Interviewer: How does a small protein grip a surface where charged side chains, short hydrophobic ones and exposed backbone lie side by side? That is the problem posed by this site on a cytidyltransferase-like domain-containing protein from Candidatus Uhrbacteria.

The target sequence is: MTRRVLIFGTFDGFDAGHQFVIAEAAKKGSDLVVAVARDTHVQTLKKKNPKNTQEVRAKRVSEDPHVSQVVLSDETLGTYQILDEINPDVIALGFDQDALKTDITQWMHMHNRSIPIETLSYFPE

The starting minibinder is: MTPYERGQRYLREHPELAELADRYRERLGGNPESVVFEADKAGRPRVITSDPEARRAIEALIARLR

Computed backbone of the complex, before any changes:
Amino acid sequence: MTRRVLIFGTFDGFDAGHQFVIAEAAKKGSDLVVAVARDTHVQTLKKKNPKNTQEVRAKRVSEDPHVSQVVLSDETLGTYQILDEINPDVIALGFDQDALKTDITQWMHMHNRSIPIETLSYFPE
Amino acid sequence: MTPYERGQRYLREHPELAELADRYRERLGGNPESVVFEADKAGRPRVITSDPEARRAIEALIARLR
């Protein structure tokens, strides 16, 4: 079954937690698309530069064999054009992404879209 | 095969694209990671770069190569 999964993240430093998230997302479908946060968005939301540029972070994600495609997130926060471009069957979000879940849900309501959102497993410490 | 490996394969098959990417990397301070390629399972390439001029030029060449 080819099911397209979309996940979002900064993926800075690419540690064991990132690897776990990608592996768990890949269990939800064989066509895993990863949206990597843009540098300007990390600066806006976290008030700091990421450790690695968006190109470096995307490259590292693109080297994971579970991943089918890597994209940069939308240039403008809140526009979610990526949902129309990627057309995923499911969006998978971590427990720590409640703000994003709320924002995507509101966007989909306003645009008459209904893509299922599923929660990713915790990374055990 | 990873998306990155598929991207590298695409560049080997299209040396004019590799040359264009290298020219932009040089203009961007010689950092090889300033222009990154990946490709999906269908072999469709995607450039990842924060430089708008590089993105436009590279995307135009990709479109012409199709």

Designer: The binder meets a target helix carrying E55, K59 and S62, a loop around S68, and the strand from Q69 to L72. All structures and binding outcomes here are computed, with no experiment behind them.

Interviewer: Is V36H in the binder something I'd regret ordering?

Designer: Probably; predicted binding gets worse. V36 rests against the target's E55 and K59, whereas the histidine variant has no reliable placement. The larger, polar ring may not fit there.

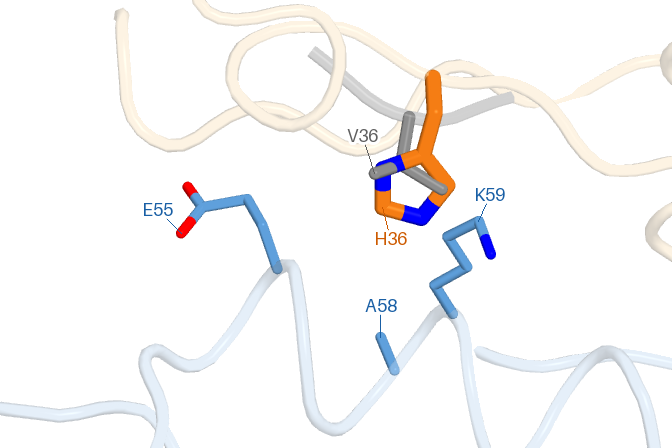
V36H near target E55, A58 and K59, with the old side chain gray, the new one orange and target residues blue. The close-ups each come from a single predicted structure, whose polar contacts are dashed; a bond that most other predictions lack is treated as absent in the text.

Interviewer: So if I introduce E38R, does binding go down?

Designer: Yes, it drops in the prediction. The strand glutamate lies against target Q69, but with arginine the docking becomes uncertain. Extra length or reversed charge could be responsible.

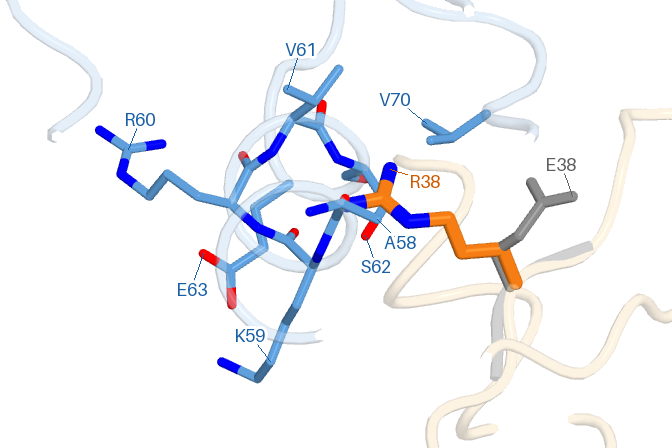
E38R, overlaid on the earlier pose, near target K59, S62 and V70.

Interviewer: Say whether E33D+V35I raises binding.

Designer: It does, as modelled, and becomes the baseline. In a binder loop, E33 lies against target V56 and K59; the shorter aspartate keeps V56 and forms a salt bridge with K59. Position 35 has no stable target contact either way. The bridge is a plausible cause, but neither substitution is tested alone.

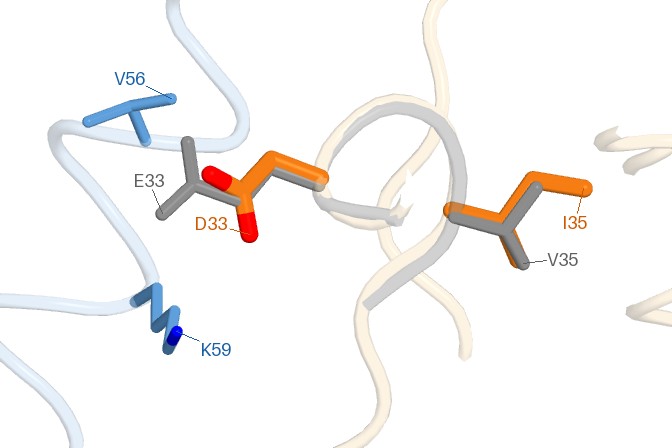
E33D+V35I with target V56 and K59.

Interviewer: Does T2F+T49R strengthen the binder's hold?

Designer: No, predicted binding gets much weaker. Both threonines sit in loops, T2 against target E63 and P65, T49 grazing Q54 and E55. The variant has no dependable pose, and I can't divide the blame.

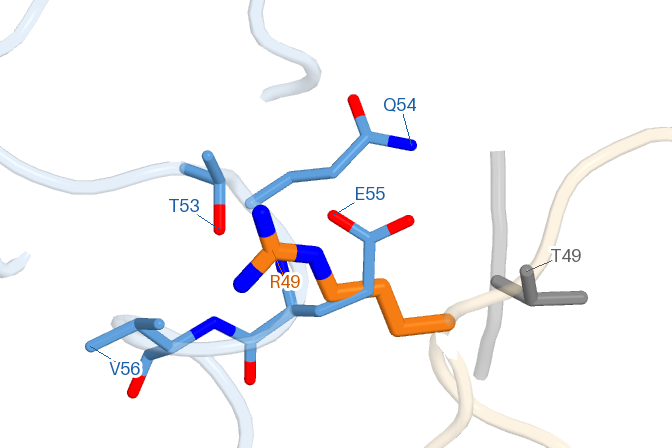
T49R, overlaid on the earlier pose, near target Q54 and E55.

Interviewer: What's your best estimate for P3L: does it strengthen, weaken or preserve binding?

Designer: Weakens, by this estimate. In the first helix, leucine keeps proline's contacts with target S62, V67 and S68 and adds Q69. Binder E38 gains a hydrogen bond to the target backbone, but R6 and K41 each lose one. The bulk may displace its neighbors.

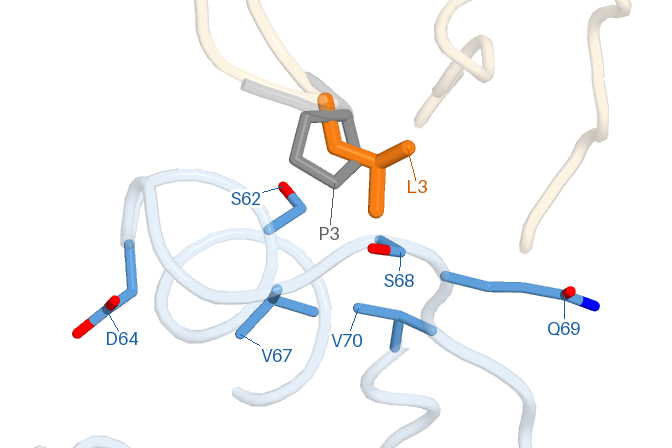
P3L with target S62, V67, S68 and Q69.

Interviewer: Would I regret ordering K41H?

Designer: Not really; predicted binding is about unchanged. The loop lysine hydrogen-bonds to target S68 and the backbone of S30, while histidine simply leans on S68. Those bonds may be worth little, and the baseline keeps lysine.

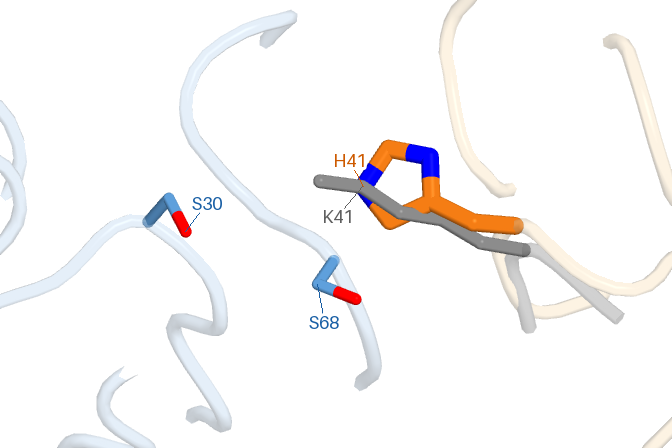
K41H with target S30 and S68.

Interviewer: If I introduce E38R on the current baseline, does binding go down?

Designer: Yes, the prediction drops sharply. Glutamate's contact with target Q69 gives way to a complex that can't be placed with confidence, so arginine is disfavored in both backgrounds.

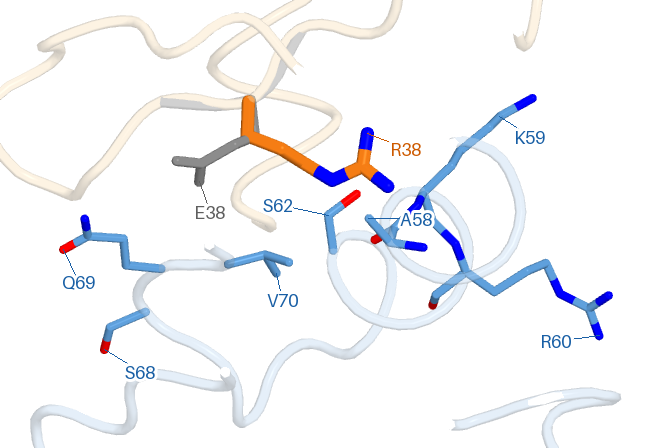
E38R, overlaid on the earlier pose, near target S62, Q69 and V70.

Interviewer: Say whether P3A raises binding.

Designer: It does in the model, and it is carried forward. Alanine gives up target V67 and S68 but makes a backbone-to-backbone hydrogen bond with S62, while binder E38 gains a bond to V70's backbone. Proline has no amide hydrogen to donate. Leucine has one, so small size probably matters too.

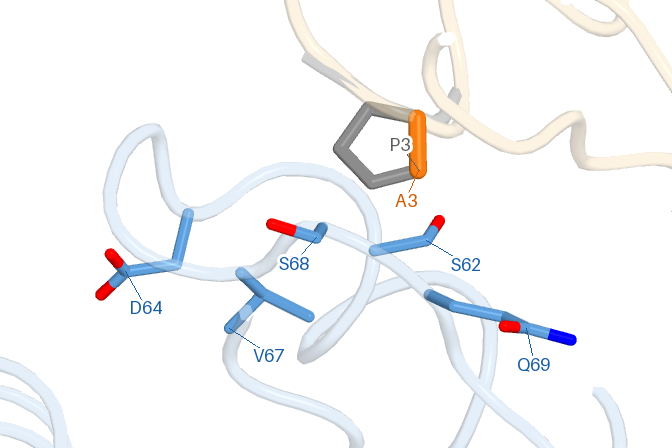
P3A with target S62, V67 and S68.

Interviewer: Does K41T strengthen the hold?

Designer: No, predicted binding stays roughly where it is, and so does the baseline. Threonine loses the bonds to target S30 and S68 and only brushes S68, again suggesting a tolerant position.

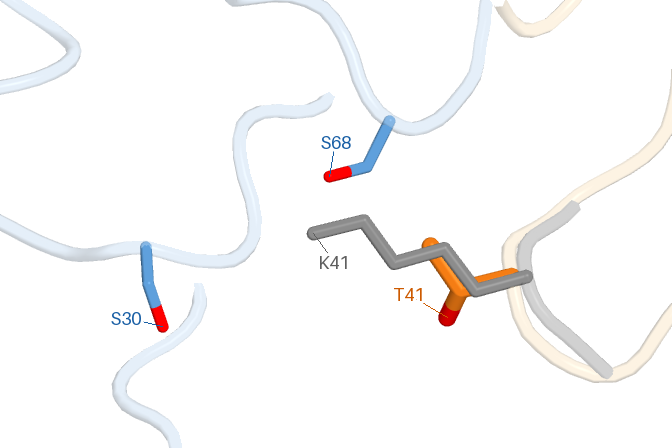
K41T with target S30 and S68.

Interviewer: What's your estimate for R46Q?

Designer: It preserves binding, by this estimate. On the binder's second strand, arginine lies against target V71; glutamine instead hydrogen-bonds to V70's backbone. That looks like an even trade, and arginine stays.

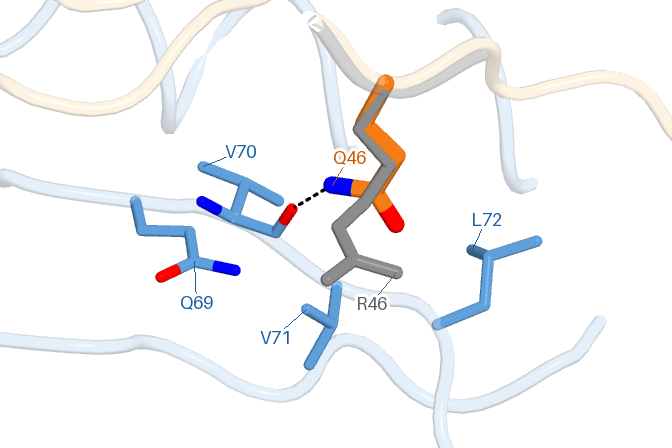
R46Q with target V70 and V71.

Interviewer: Is T49K an order I'd regret?

Designer: Probably; predicted binding gets far worse. Threonine only skims target Q54, E55 and L72, yet lysine leaves the binding mode unresolved. Such light contacts don't explain it; perhaps threonine supports the binder's own loop shape.

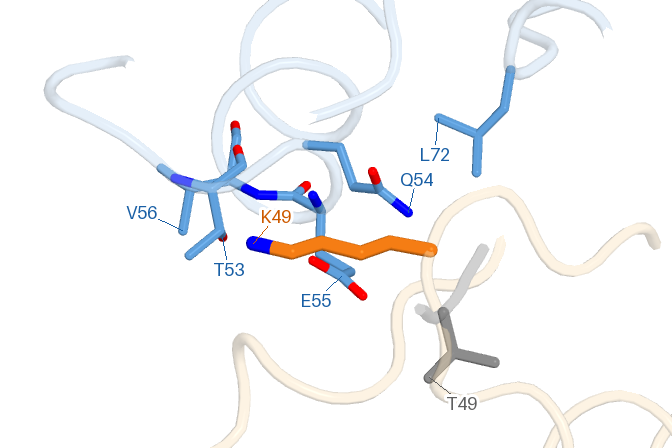
T49K, overlaid on the earlier pose, near target Q54, E55 and L72.

Interviewer: So with D40K, does binding go down?

Designer: Yes, it is predicted to drop. The strand aspartate grazes target S68 and Q69. Lysine settles against Q69 but brings positive charge near target R4, and binder A3 loses its packing on S62. Repulsion is a reasonable suspect.

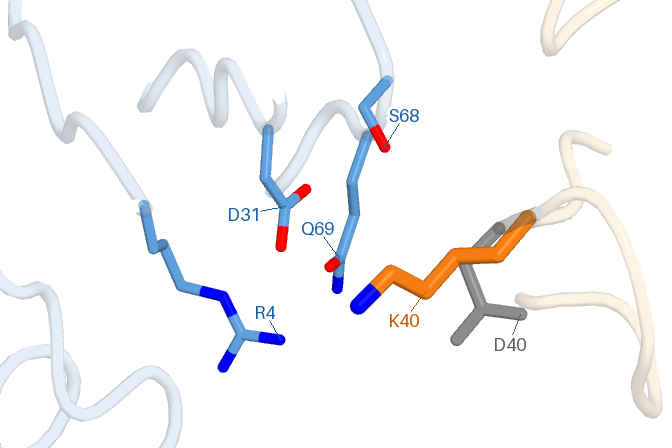
D40K with target R4, S68 and Q69.

Interviewer: Say whether T2R+T49F raises binding.

Designer: It doesn't; it lowers predicted binding greatly. Binder T2 touches target E63 and T49 skims the area around E55, but the variant finds no convincing arrangement. Every variant replacing T49 has behaved this way, though only lysine isolates that position.

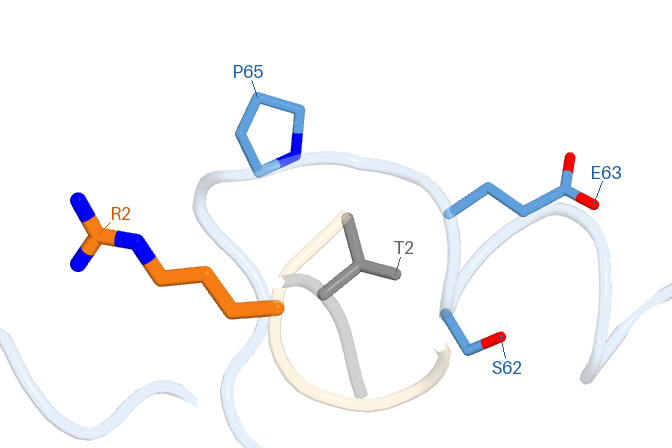
T2R with target S62, E63 and P65.

Interviewer: Does E38V strengthen the hold?

Designer: Yes, it greatly strengthens predicted binding, giving a new baseline. Glutamate lies against target Q69 and V70 and hydrogen-bonds to V70's backbone; valine makes only light contact with those two and S62. Lost contacts can't explain a gain. My inference is that a long, charged side chain is costly in this spot, which fits arginine too, and valine also suits a strand.

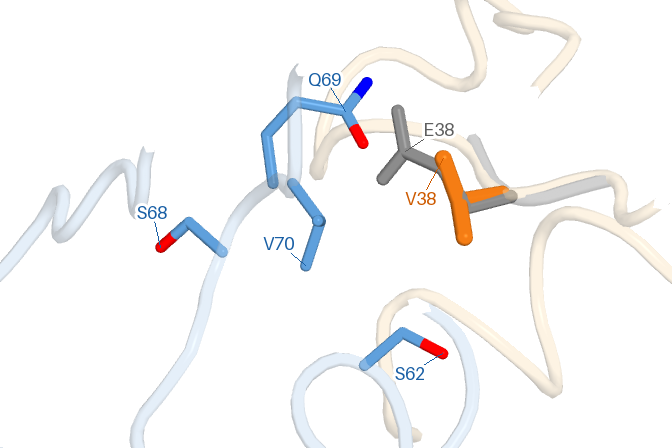
E38V with target S62, Q69 and V70.

Interviewer: What's your best estimate for R6E+D40S?

Designer: It weakens binding considerably, by this estimate. In the first helix, R6 hydrogen-bonds to the backbone of target S68, a donor role glutamate can't fill. Serine retains little of D40's contact with Q69. Binder K41 also loses its bond to S30 and lies near the target's positive R4. Either substitution could be responsible.

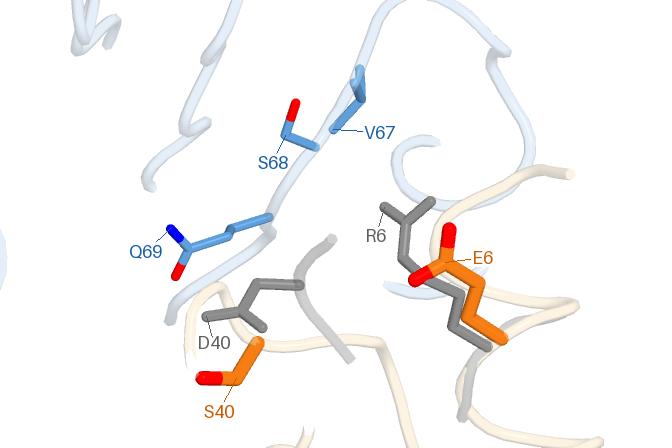
R6E+D40S with target V67, S68 and Q69.

Interviewer: Would I regret ordering A3I+Y4L?

Designer: Probably; modelled binding gets much worse. Isoleucine spreads onto target V67 through V70, and leucine keeps tyrosine's contacts with K59, S62 and E63. But both positions lose their backbone hydrogen bonds to S62, and binder R6 and K41 lose bonds too. This resembles the crowding suspected with P3L, though Y4L may contribute.

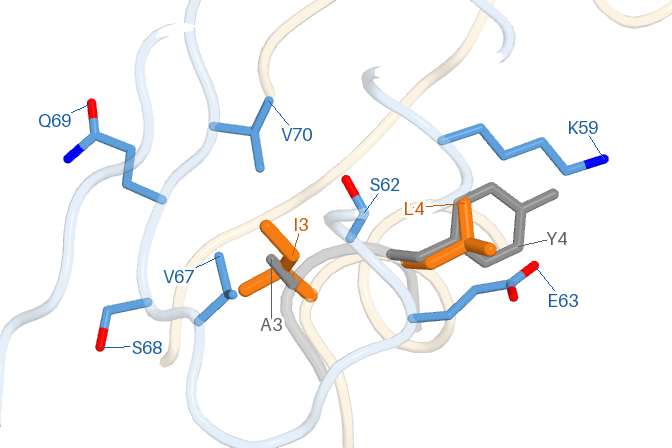
A3I+Y4L with target K59, S62, E63 and S68.

Interviewer: If I introduce S50V+R55K, does binding go down?

Designer: Yes, it drops, as computed. In the binder's loop, valine keeps S50's backbone bond to target E55 but lacks the hydroxyl for the second bond. In the third helix, lysine loses R55's salt bridge with target E75. The two losses can't be weighed separately.

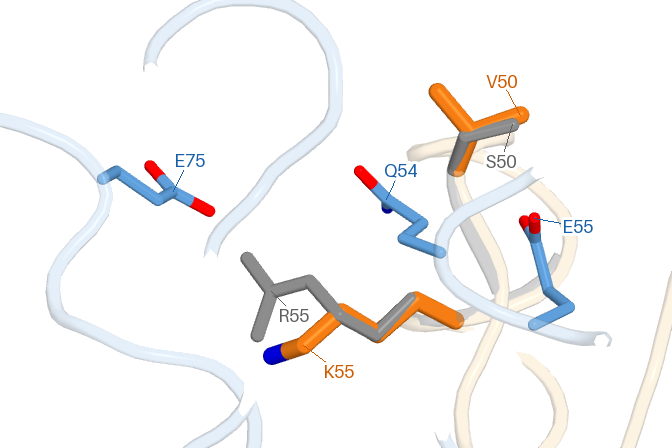
S50V+R55K with target Q54, E55 and E75.

Interviewer: Say whether A39V raises binding.

Designer: It doesn't; it lowers it in the model. Either residue at this strand position only brushes target S68 and Q69. With valine, however, binder A3 loses packing on S62 and K41 on S68, so the bulk may shift the fit.

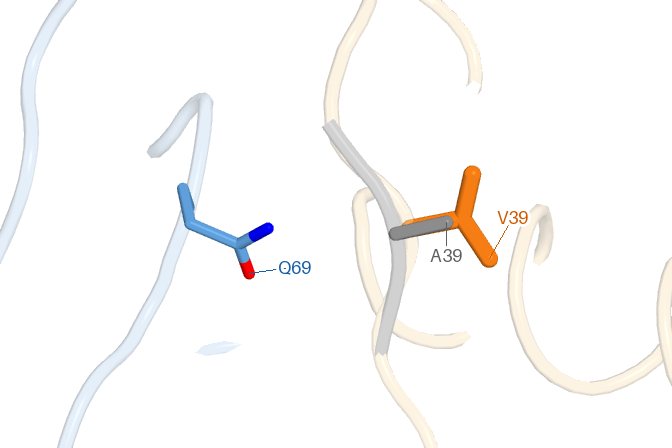
A39V with target Q69.

Interviewer: Does T2R+R46F strengthen the hold?

Designer: No, predicted binding gets far weaker. Arginine at position 2 keeps target E63 and P65 and adds a bond to E63's backbone. Phenylalanine touches Q69 but gives up V71 and the salt bridge R46 makes with target E85 in this baseline. That loss may matter, but glutamine was tolerated earlier, so the cause remains open.

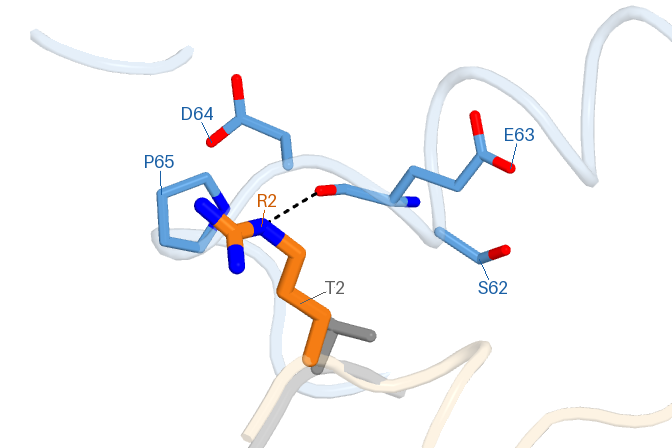
T2R with target S62, E63 and P65.

Interviewer: Which design comes out best overall?

Designer: The one carrying P3A+E33D+V35I+E38V. Its predicted binding is far better than the start's, and its interface is modelled with confidence.

Its sequence is: MTAYERGQRYLREHPELAELADRYRERLGGNPDSIVFVADKAGRPRVITSDPEARRAIEALIARLR

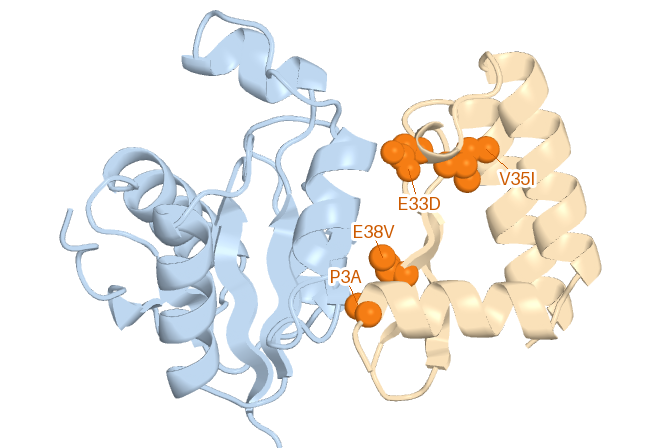
The final complex, with the target pale blue, the binder pale orange and side chains that differ from the start as orange spheres.

Interviewer: What does this target want from a binder?

Designer: The predictions favor a first helix whose backbone reaches target S62, with small alanine at binder position 3, Y4 lying across K59 and E63, and R6 bonding to S68's backbone. On the strands they favor compact, uncharged residues, V36, A39 and especially V38, with I48 covering target A58, V70 and L72.

Around that center, the favored design pairs binder D33 with target K59, R46 with E85, R55 with E75, and the S50 hydroxyl with E55, although none of those pairings is shown to be essential alone. Binder positions 41 and 46 tolerate some polar replacements.

The predictions argue against bulk at binder positions 3, 36 and 39, a long charged residue at 38, positive charge at 40 near target R4, and replacing T49 with something large. They favor a close, uncrowded fit over simply adding contacts.